The target was an AMP-dependent synthetase/ligase domain-containing protein from Nocardia.

Target sequence: MQTTADTLLIRPVSRSDAAVAVSTPEGTLTHRELDSWSNRLARVLLGMGAGPGVVVAVAVEPLIEDIVSRTAIAKTGATAVPAGTEVPAPAFGITTEDARGGLGDGIAWLVLDDRSTLLRYLTGSDAPLTDAELRGLRPAS

Starting nanobody, numbered sequentially along the chain: QLQLVESGGGLVQAGGSMRLSCAASRNIELLQMGWHRQAPGKQRELVAKIILDFIKYADSVKGRFTISRDNTKNTVYLQMNSLKVEDTAVYYCAAYDVMTDENYWGQGTQVTVSS

Predicted complex (target, then binder):
Amino acid sequence: MQTTADTLLIRPVSRSDAAVAVSTPEGTLTHRELDSWSNRLARVLLGMGAGPGVVVAVAVEPLIEDIVSRTAIAKTGATAVPAGTEVPAPAFGITTEDARGGLGDGIAWLVLDDRSTLLRYLTGSDAPLTDAELRGLRPAS
Amino acid sequence: QLQLVESGGGLVQAGGSMRLSCAASRNIELLQMGWHRQAPGKQRELVAKIILDFIKYADSVKGRFTISRDNTKNTVYLQMNSLKVEDTAVYYCAAYDVMTDENYWGQGTQVTVSS
């Protein structure tokens, strides 16, 4: 493989696990929750082929879900782009039930709040991604 | 199995606020918890639901209602602000176990918003 795409990884800033990381009118998210939930989502994304050089479209309206999604994408080494981006072409996208109807069928969409996605999310580990997972040596499924 | 006990309903003036609570008989951390409502002569509709960090609201309540939960108390809340007469309904707590595909419902609590 000769993919050399620059990947921006957002390093978590060391903070109290209980401290608020995100605050919105809809609720708050602690650093522990952000880390746990983005680790779970990152594993789902790795299973879909996310990694360095992979582009993932994002169409997630709620701010908390958007932040978790972008954090998860960064943890895989993939690059997030807005929905509708044609160059570079996204390999797949992340969205919600509410937004899905306004999106085309040119790529696959992971719908965060449908049952099949929730099942994968709930059964996954929330531990930090391992070096093997990040290098593409995924656990057997 | 799972019992849901609702509290907090009643009469409130338009523009007012009210908080509903739903206590569950077991841990709710991995359940999809939610609130639905049914106005007279209408079909029951989703108001809000929460699972992990994923929250969804009906368009009619966005910005006015907030769902939250306290997993240590096995309790889910609905904070309702800027209430309107059209929010008058019976409000039901719901739980959905994604793993078993099972639904559970509370008894419902009446919310009446007077003008």
């Amino acid at each position: 493989m000769q993919t050399t795409a620059d990947t921006l990884l957002i390093r978590p800033v060391s903070r109290s696990d209980a401290a608020v990381a995100v605050s919105t009118p809809e609720g708050t998210l602690t650093h522990r929750e952000l880390d746990s939930w983005s680790n779970r989502l990152a594993r789902v994304l790795l299973g879909m082929g996310a990694g360095p050089g992979v582009v993932v479209a994002v169409a997630v309206e709620p701010l908390i879900e958007d932040i978790v999604s972008r954090t998860a994408i960064a943890k895989t080494g993939a690059t997030a782009v807005p929905a509708g981006t044609e160059v570079p072409a996204p390999a797949f996208g992340i969205t919600t039930e509410d937004a899905r109807g306004g999106l085309g069928d040119g790529i696959a969409w992971l719908v965060l709040d449908d049952r099949s996605t929730l099942l994968r999310y709930l059964t996954g580990s929330d531990a930090p991604l391992t070096d093997a997972e990040l290098r593409g040596l995924r656990p057997a499924s | 199995q799972l019992q849901l006990v609702e509290s907090g309903g009643g009469l409130v003036q338009a523009g007012g606020s009210m908080r509903l609570s739903c206590a569950a008989s077991r841990n709710i951390e991995l359940l999809q918890m939610g609130w639905h409502r049914q106005a007279p002569g209408k079909q029951r509709e989703l108001v809000a639901k929460i699972i992990l960090d994923f929250i969804k609201y009906a368009d009619s309540v966005k910005g006015r209602f907030t769902i939250s939960r306290d997993n240590t108390k096995n309790t889910v809340y609905l904070q309702m602000n800027s209430l309107k007469v059209e929010d008058t309904a019976v409000y039901y707590c719901a739980a959905y176990d994604v793993m078993t595909d099972e639904n559970y419902w509370g008894q419902g609590t009446q919310v009446t918003v007077s003008s």

All structures and binding outcomes described here were computational predictions, and none was measured experimentally.

The first variant changed binder Asp53 to Asn, Phe54 to Tyr and Val98 to Arg, and predicted affinity decreased relative to the starting design, which remained the template (the best design so far). In that design, Asp53 lay against target Trp37 and hydrogen-bonded to Tyr121, while binder Phe54 and Val98 covered a largely nonpolar surface including target Leu112, Leu118, Leu119 and Leu122. Added polarity may have suited these leucines poorly, but the variant could not be placed reliably, and no single mutation could be blamed.

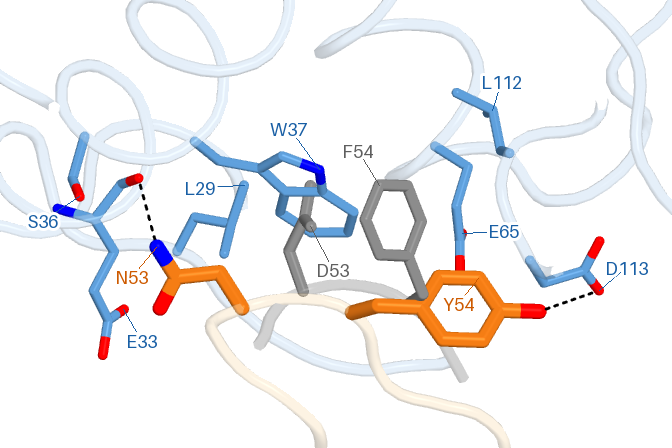
Binder Phe54 to Tyr and Asp53 to Asn near target Trp37, Glu65 and Leu112, with old side chains in gray, new ones in orange and target residues in blue. In every panel, a dashed line is a polar contact in that particular model; the text follows the consensus of the predictions, so the two can differ.

Mutating binder Leu52 to Trp, Met99 to Val and Asp101 to Gly was predicted to impair binding. Leu52, in CDR2, had touched target Trp37, Tyr121 and Leu122. In CDR3, Met99 had rested on target Thr123, and Asp101 had formed a salt bridge with target Arg115. With no dependable model of the new complex, crowding at position 52 and loss of the charge pair were both plausible causes.

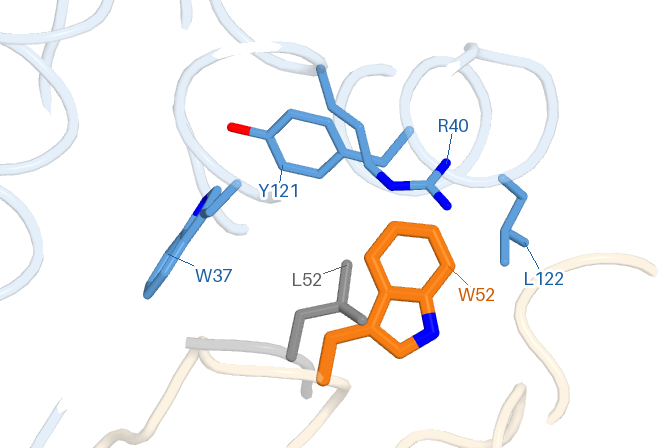
Binder Leu52 to Trp beside target Trp37, Arg40, Tyr121 and Leu122.

The binder mutations Leu30 to Ile and Tyr57 to Arg were together predicted to be neutral and were not kept. In CDR1, isoleucine met target Leu122 as leucine had. Arg57 formed a salt bridge with target Glu26, which the tyrosine had only grazed, but the attraction may have done little more than repay the cost of removing water from the charges.

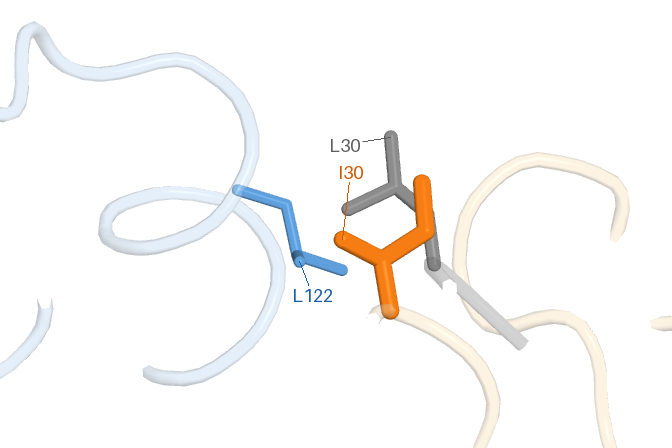
Binder Leu30 to Ile next to target Leu122.

On its own, binder Asp101 to Gly was predicted to be deleterious. Glycine could not reproduce the aspartate's packing or salt bridge with target Arg115, and no reliable binding mode emerged. The starting design probably depended on this pairing, although greater flexibility in CDR3 could also have contributed.

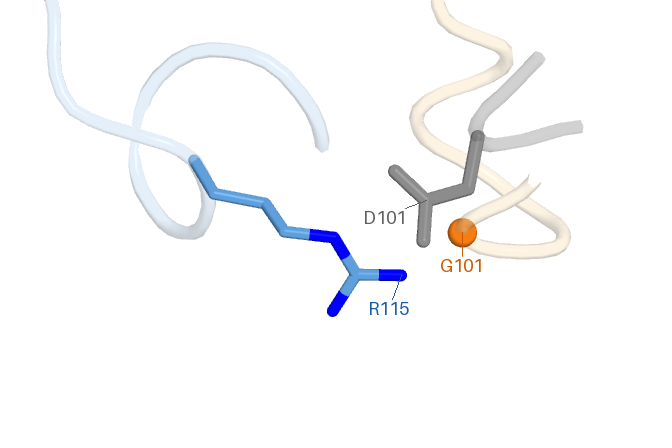
Binder Asp101 to Gly next to target Arg115.

A variant carrying Lys49 to His, Phe54 to Trp and Val98 to Leu was inferior by the score. Binder Lys49 had made no consistent contact, whereas Phe54 sat among target Glu65, Leu112, Leu118 and Tyr121, and binder Val98 lay on target Leu119 and Leu122. Enlarging both packed side chains may have disturbed the fit, though the new arrangement was too uncertain to show this.

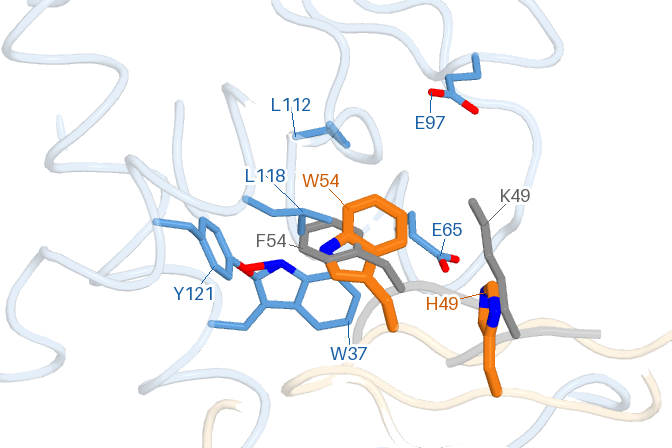
Binder Phe54 to Trp and Lys49 to His, with target Trp37, Glu65, Leu112, Leu118 and Tyr121.

With binder Ile55 changed to Val, Tyr96 to His and Val98 to Gly, predicted affinity decreased. The Ile55 backbone had hydrogen-bonded to target Glu65, while Tyr96 and the Val98 backbone both bonded to target Arg115. The variant had no well-defined position on the target. Histidine may have been too short to reach the arginine, and glycine offered no side chain to the nearby leucines.

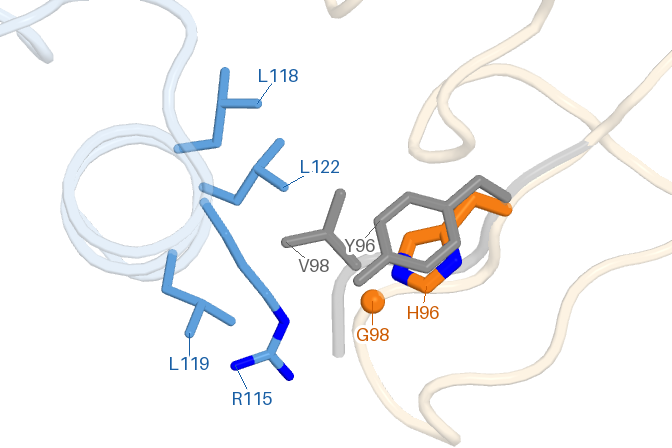
Binder Val98 to Gly and Tyr96 to His, superimposed on the earlier design's pose, with target Arg115, Leu118, Leu119 and Leu122.

The single mutation of binder Asp53 to Phe was predicted to improve binding, and this variant became the template. The ring gave up the hydrogen bond to target Tyr121 but packed against Trp37, Glu65, Val68 and Tyr121. Binder Phe54 also reached target Asp113, while Leu52 lost contact with target Leu122 and the Ile55 backbone lost its bond to target Glu65. The gain probably came from filling a hydrophobic site and removing a negative charge near that glutamate.

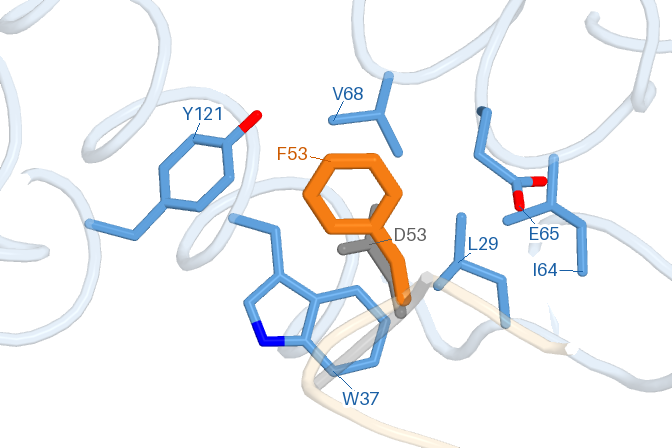
Binder Asp53 to Phe among target Trp37, Glu65, Val68 and Tyr121.

Changing binder Phe54 to Arg, Val98 to Trp and Met99 to Trp was predicted to diminish binding greatly. All three original residues had lain against target leucines: Phe54 on Leu112 and Leu118, Val98 on Leu118, Leu119 and Leu122, and Met99 on Leu122. A charge and two bulky rings may have been more than this surface could accommodate, but there was no trustworthy structure to separate their effects.

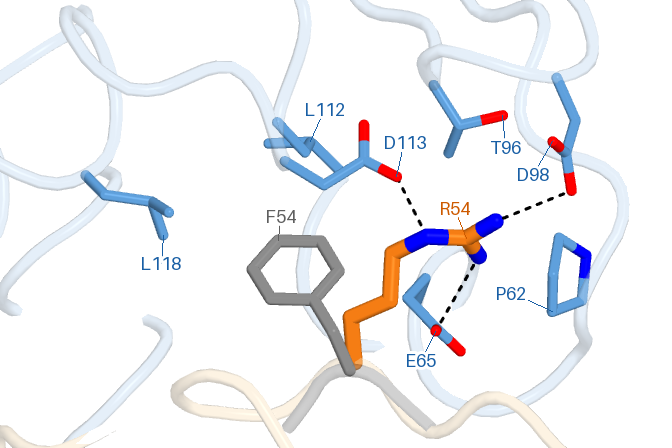
Binder Phe54 to Arg near target Glu65, Asp98, Leu112, Asp113 and Leu118.

Binder Ile55 to Tyr, combined with Met99 to Tyr, left predicted affinity essentially unchanged, so the template stood. Where Ile55 had only brushed the target, Tyr55 packed against its Glu26, Gly27 and Ile64 and hydrogen-bonded to its Thr28 backbone. Binder Tyr99 kept the methionine's contacts with target Leu122 and Thr123 and added hydrogen bonds to their backbones. The contacts did not explain why this richer interface brought no advantage.

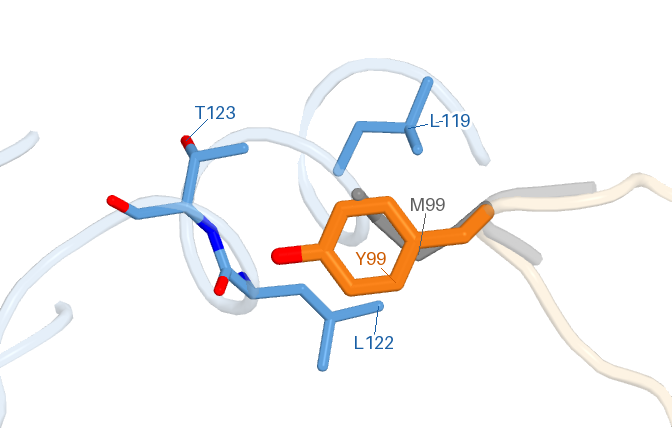
Binder Met99 to Tyr beside target Leu119, Leu122 and Thr123.

The combination of binder Ile51 to Met, Leu52 to Val and Val98 to Tyr was predicted to be neutral and was not carried forward. Met51 touched target Leu122 in addition to Leu118, and Val52 retained target Trp37 and Tyr121. Tyr98 kept its backbone bond to target Arg115 and leaned on that residue in place of Leu119, while binder Glu29 gained a salt bridge with target Arg32. In this setting, at least, position 98 appeared able to hold an aromatic ring.

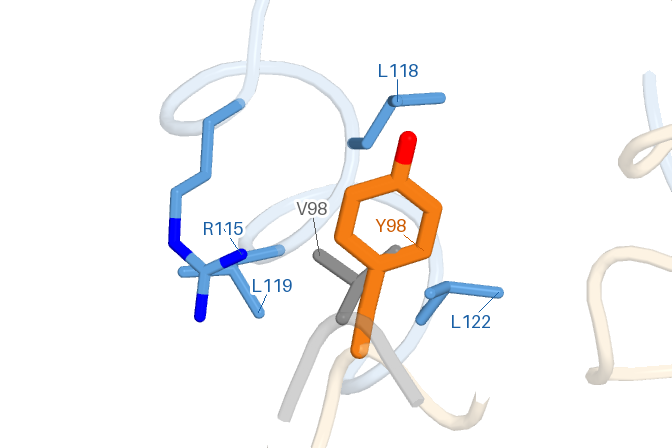
Binder Val98 to Tyr with target Arg115, Leu118, Leu119 and Leu122.

When binder Phe53 was mutated to Arg, predicted affinity decreased sharply. The arginine touched target Leu29 and Trp37 and hydrogen-bonded to the Thr28 backbone, but abandoned the ring's contacts with target Glu65, Val68 and Tyr121. Since both aspartate and arginine were inferior to phenylalanine, the site appeared to prefer a nonpolar ring to either charge.

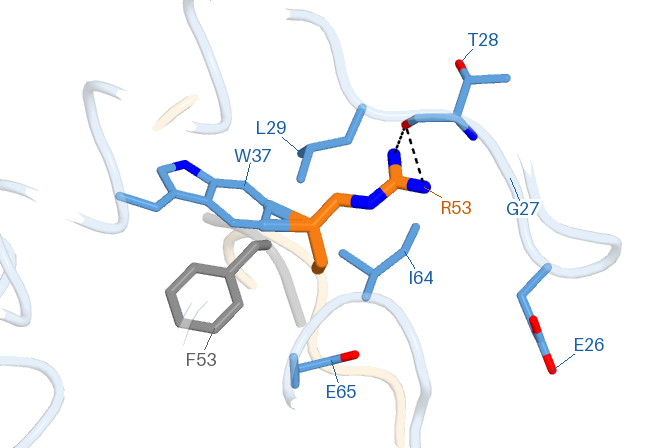
Binder Phe53 to Arg near target Thr28, Leu29, Trp37 and Glu65.

Pairing binder Phe53 to Arg with Asp101 to Ala gave a variant far inferior to the template by the score. Arg53 again bonded to the target Thr28 backbone, now lying against Leu29, Ile64 and Glu65 and away from both Trp37 and Tyr121. Binder Asp101 had only a marginal contact with target Arg115 in this template, and alanine made no persistent one. Judging by the preceding variant, the arginine could have accounted for much of the loss.

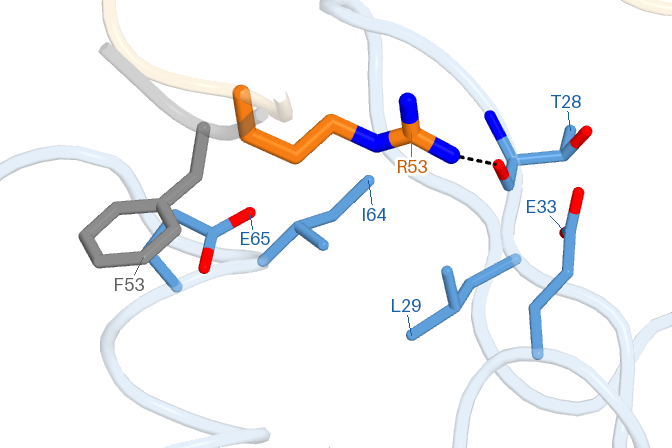
Binder Phe53 to Arg, with the old binder superimposed on the new pose, near target Thr28, Leu29, Ile64 and Glu65.

Binder Phe54 to Trp, made alone, was predicted to impair binding. The indole met the same target residues as the phenyl ring (Glu65, Leu112, Asp113, Leu118 and Tyr121), and binder Leu52 regained target Leu122. The contacts therefore gave no clear cause, although the larger ring may have fitted less comfortably.

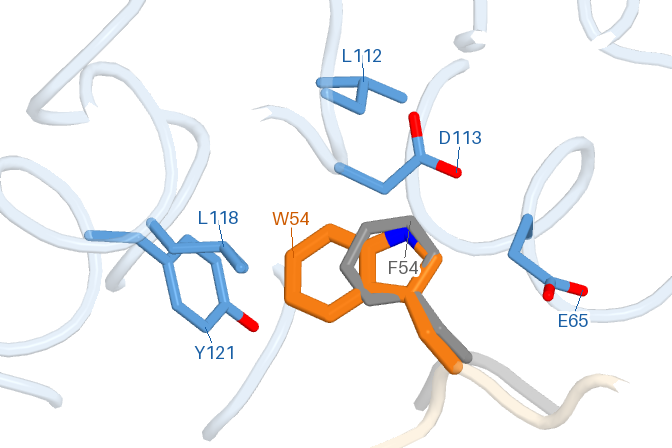
Binder Phe54 to Trp among target Glu65, Leu112, Asp113, Leu118 and Tyr121.

Three CDR2 mutations, Ile51 to Leu, Leu52 to Gly and Phe54 to Asn, were jointly predicted to boost binding, and all entered the template. Leu51 reached target Leu122 as well as Leu118, whereas Gly52 gave up the leucine's packing and only skimmed target Leu29 and Trp37. Asn54 exchanged aromatic packing for hydrogen bonds to target Glu65 and Tyr121, and binder Phe53 gained contact with target Leu112. Smaller neighbours may have let Phe53 settle more closely, but the individual contributions were not resolved.

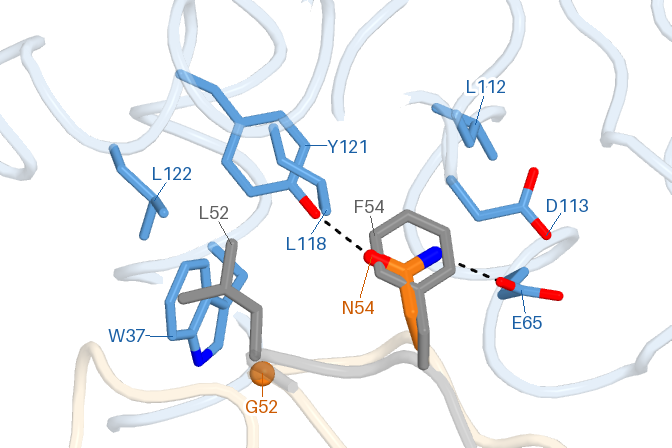
Binder Phe54 to Asn and Leu52 to Gly, with target Trp37, Glu65, Leu112, Tyr121 and Leu122.

Binder Ile55 to Thr together with Val98 to Ile was predicted to be strongly deleterious. Thr55 made a backbone hydrogen bond to target Glu65 in place of glancing contacts, and Ile98 kept all of the valine's partners. Binder Asn54 and Thr66 gained bonds to the target backbone at Leu112 and Pro25, respectively. However, target Arg115 lost its hydrogen bond from binder Tyr96 and its packing with binder Asp101, a disturbance that may have outweighed the new bonds.

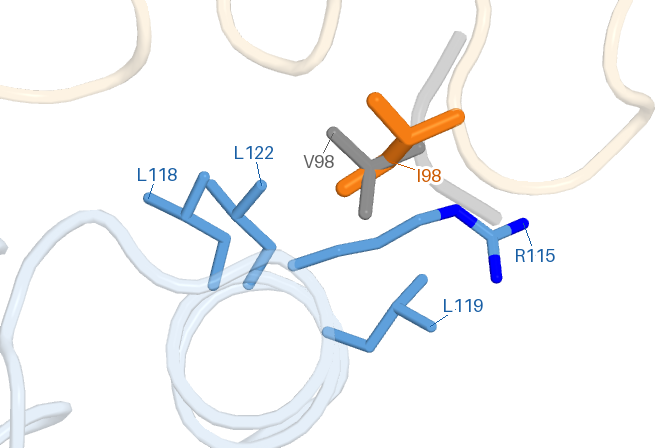
Binder Val98 to Ile beside target Arg115, Leu118, Leu119 and Leu122.

After mutation of binder Asn54 to Leu and Tyr96 to Glu, predicted affinity increased, and both were retained in the template. Leu54 replaced the asparagine's hydrogen bonds with packing against target Glu65, Leu112, Asp113 and Tyr121. Glu96 formed a salt bridge with target Arg115, where tyrosine had offered a hydrogen bond. That arginine also gained packing from binder Val98 while losing it from Asp101, and binder Phe53 reached target Leu29. The compact hydrophobic side chain, the complementary charge or both could have produced the gain.

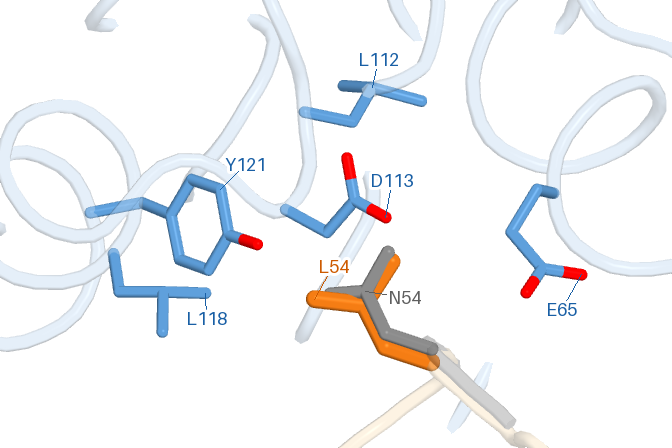
Binder Asn54 to Leu among target Glu65, Leu112, Asp113, Leu118 and Tyr121.

Changing binder Gly52 to Trp was predicted to diminish binding markedly. Unlike glycine, the indole packed against target Trp37, Tyr121 and Leu122. Yet binder Glu29 lost its salt bridge with target Arg32, binder Leu30 left target Trp37, and binder Leu51 left target Leu122. The ring seemed to displace its neighbours from a surface they already covered.

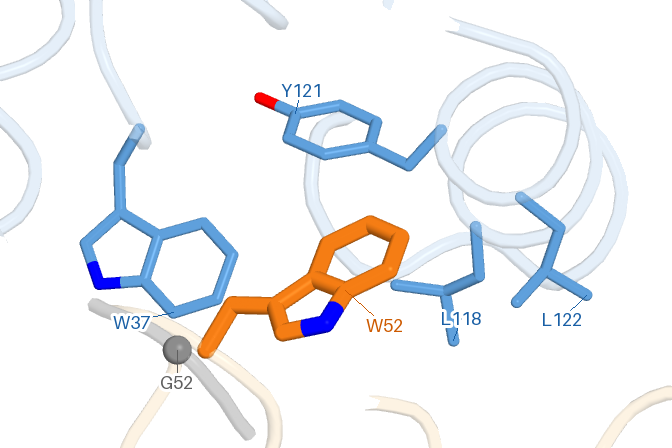
Binder Gly52 to Trp beside target Trp37, Leu118, Tyr121 and Leu122.

The best design overall thus differed from the start by Ile51 to Leu, Leu52 to Gly, Asp53 to Phe, Phe54 to Leu and Tyr96 to Glu. It was far superior to the start by the score, and its interface was modelled with confidence.

Final sequence: QLQLVESGGGLVQAGGSMRLSCAASRNIELLQMGWHRQAPGKQRELVAKILGFLIKYADSVKGRFTISRDNTKNTVYLQMNSLKVEDTAVYYCAAEDVMTDENYWGQGTQVTVSS

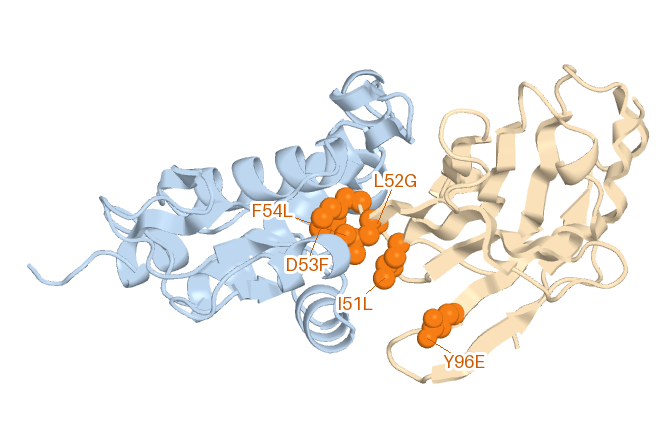
The whole final complex, with the target in pale blue, the binder in pale orange and side chains that differ from the start as orange spheres.

Taken together, the predictions favored a hydrophobic CDR2 centred on binder Phe53, which lay against target Leu29, Trp37, Glu65, Val68, Leu112 and Tyr121. Its preferred neighbours, supported only in combination, were leucine at 51, glycine at 52 and a modestly sized residue such as leucine at 54. In CDR3, they favored surrounding target Arg115 with acidic side chains at 96 and 101 and a backbone hydrogen bond from 98, where valine also covered target Leu118, Leu119 and Leu122. Binder Leu30 and Met99 extended the cover of target Leu122, and binder Glu29 paired with target Arg32. The predictions disfavored charge at binder position 53, tryptophan at 52 or 54 and, at least in the starting design, glycine at 101. Extra polar contacts from positions 55, 57 and 99 brought no evident benefit in the combinations tried.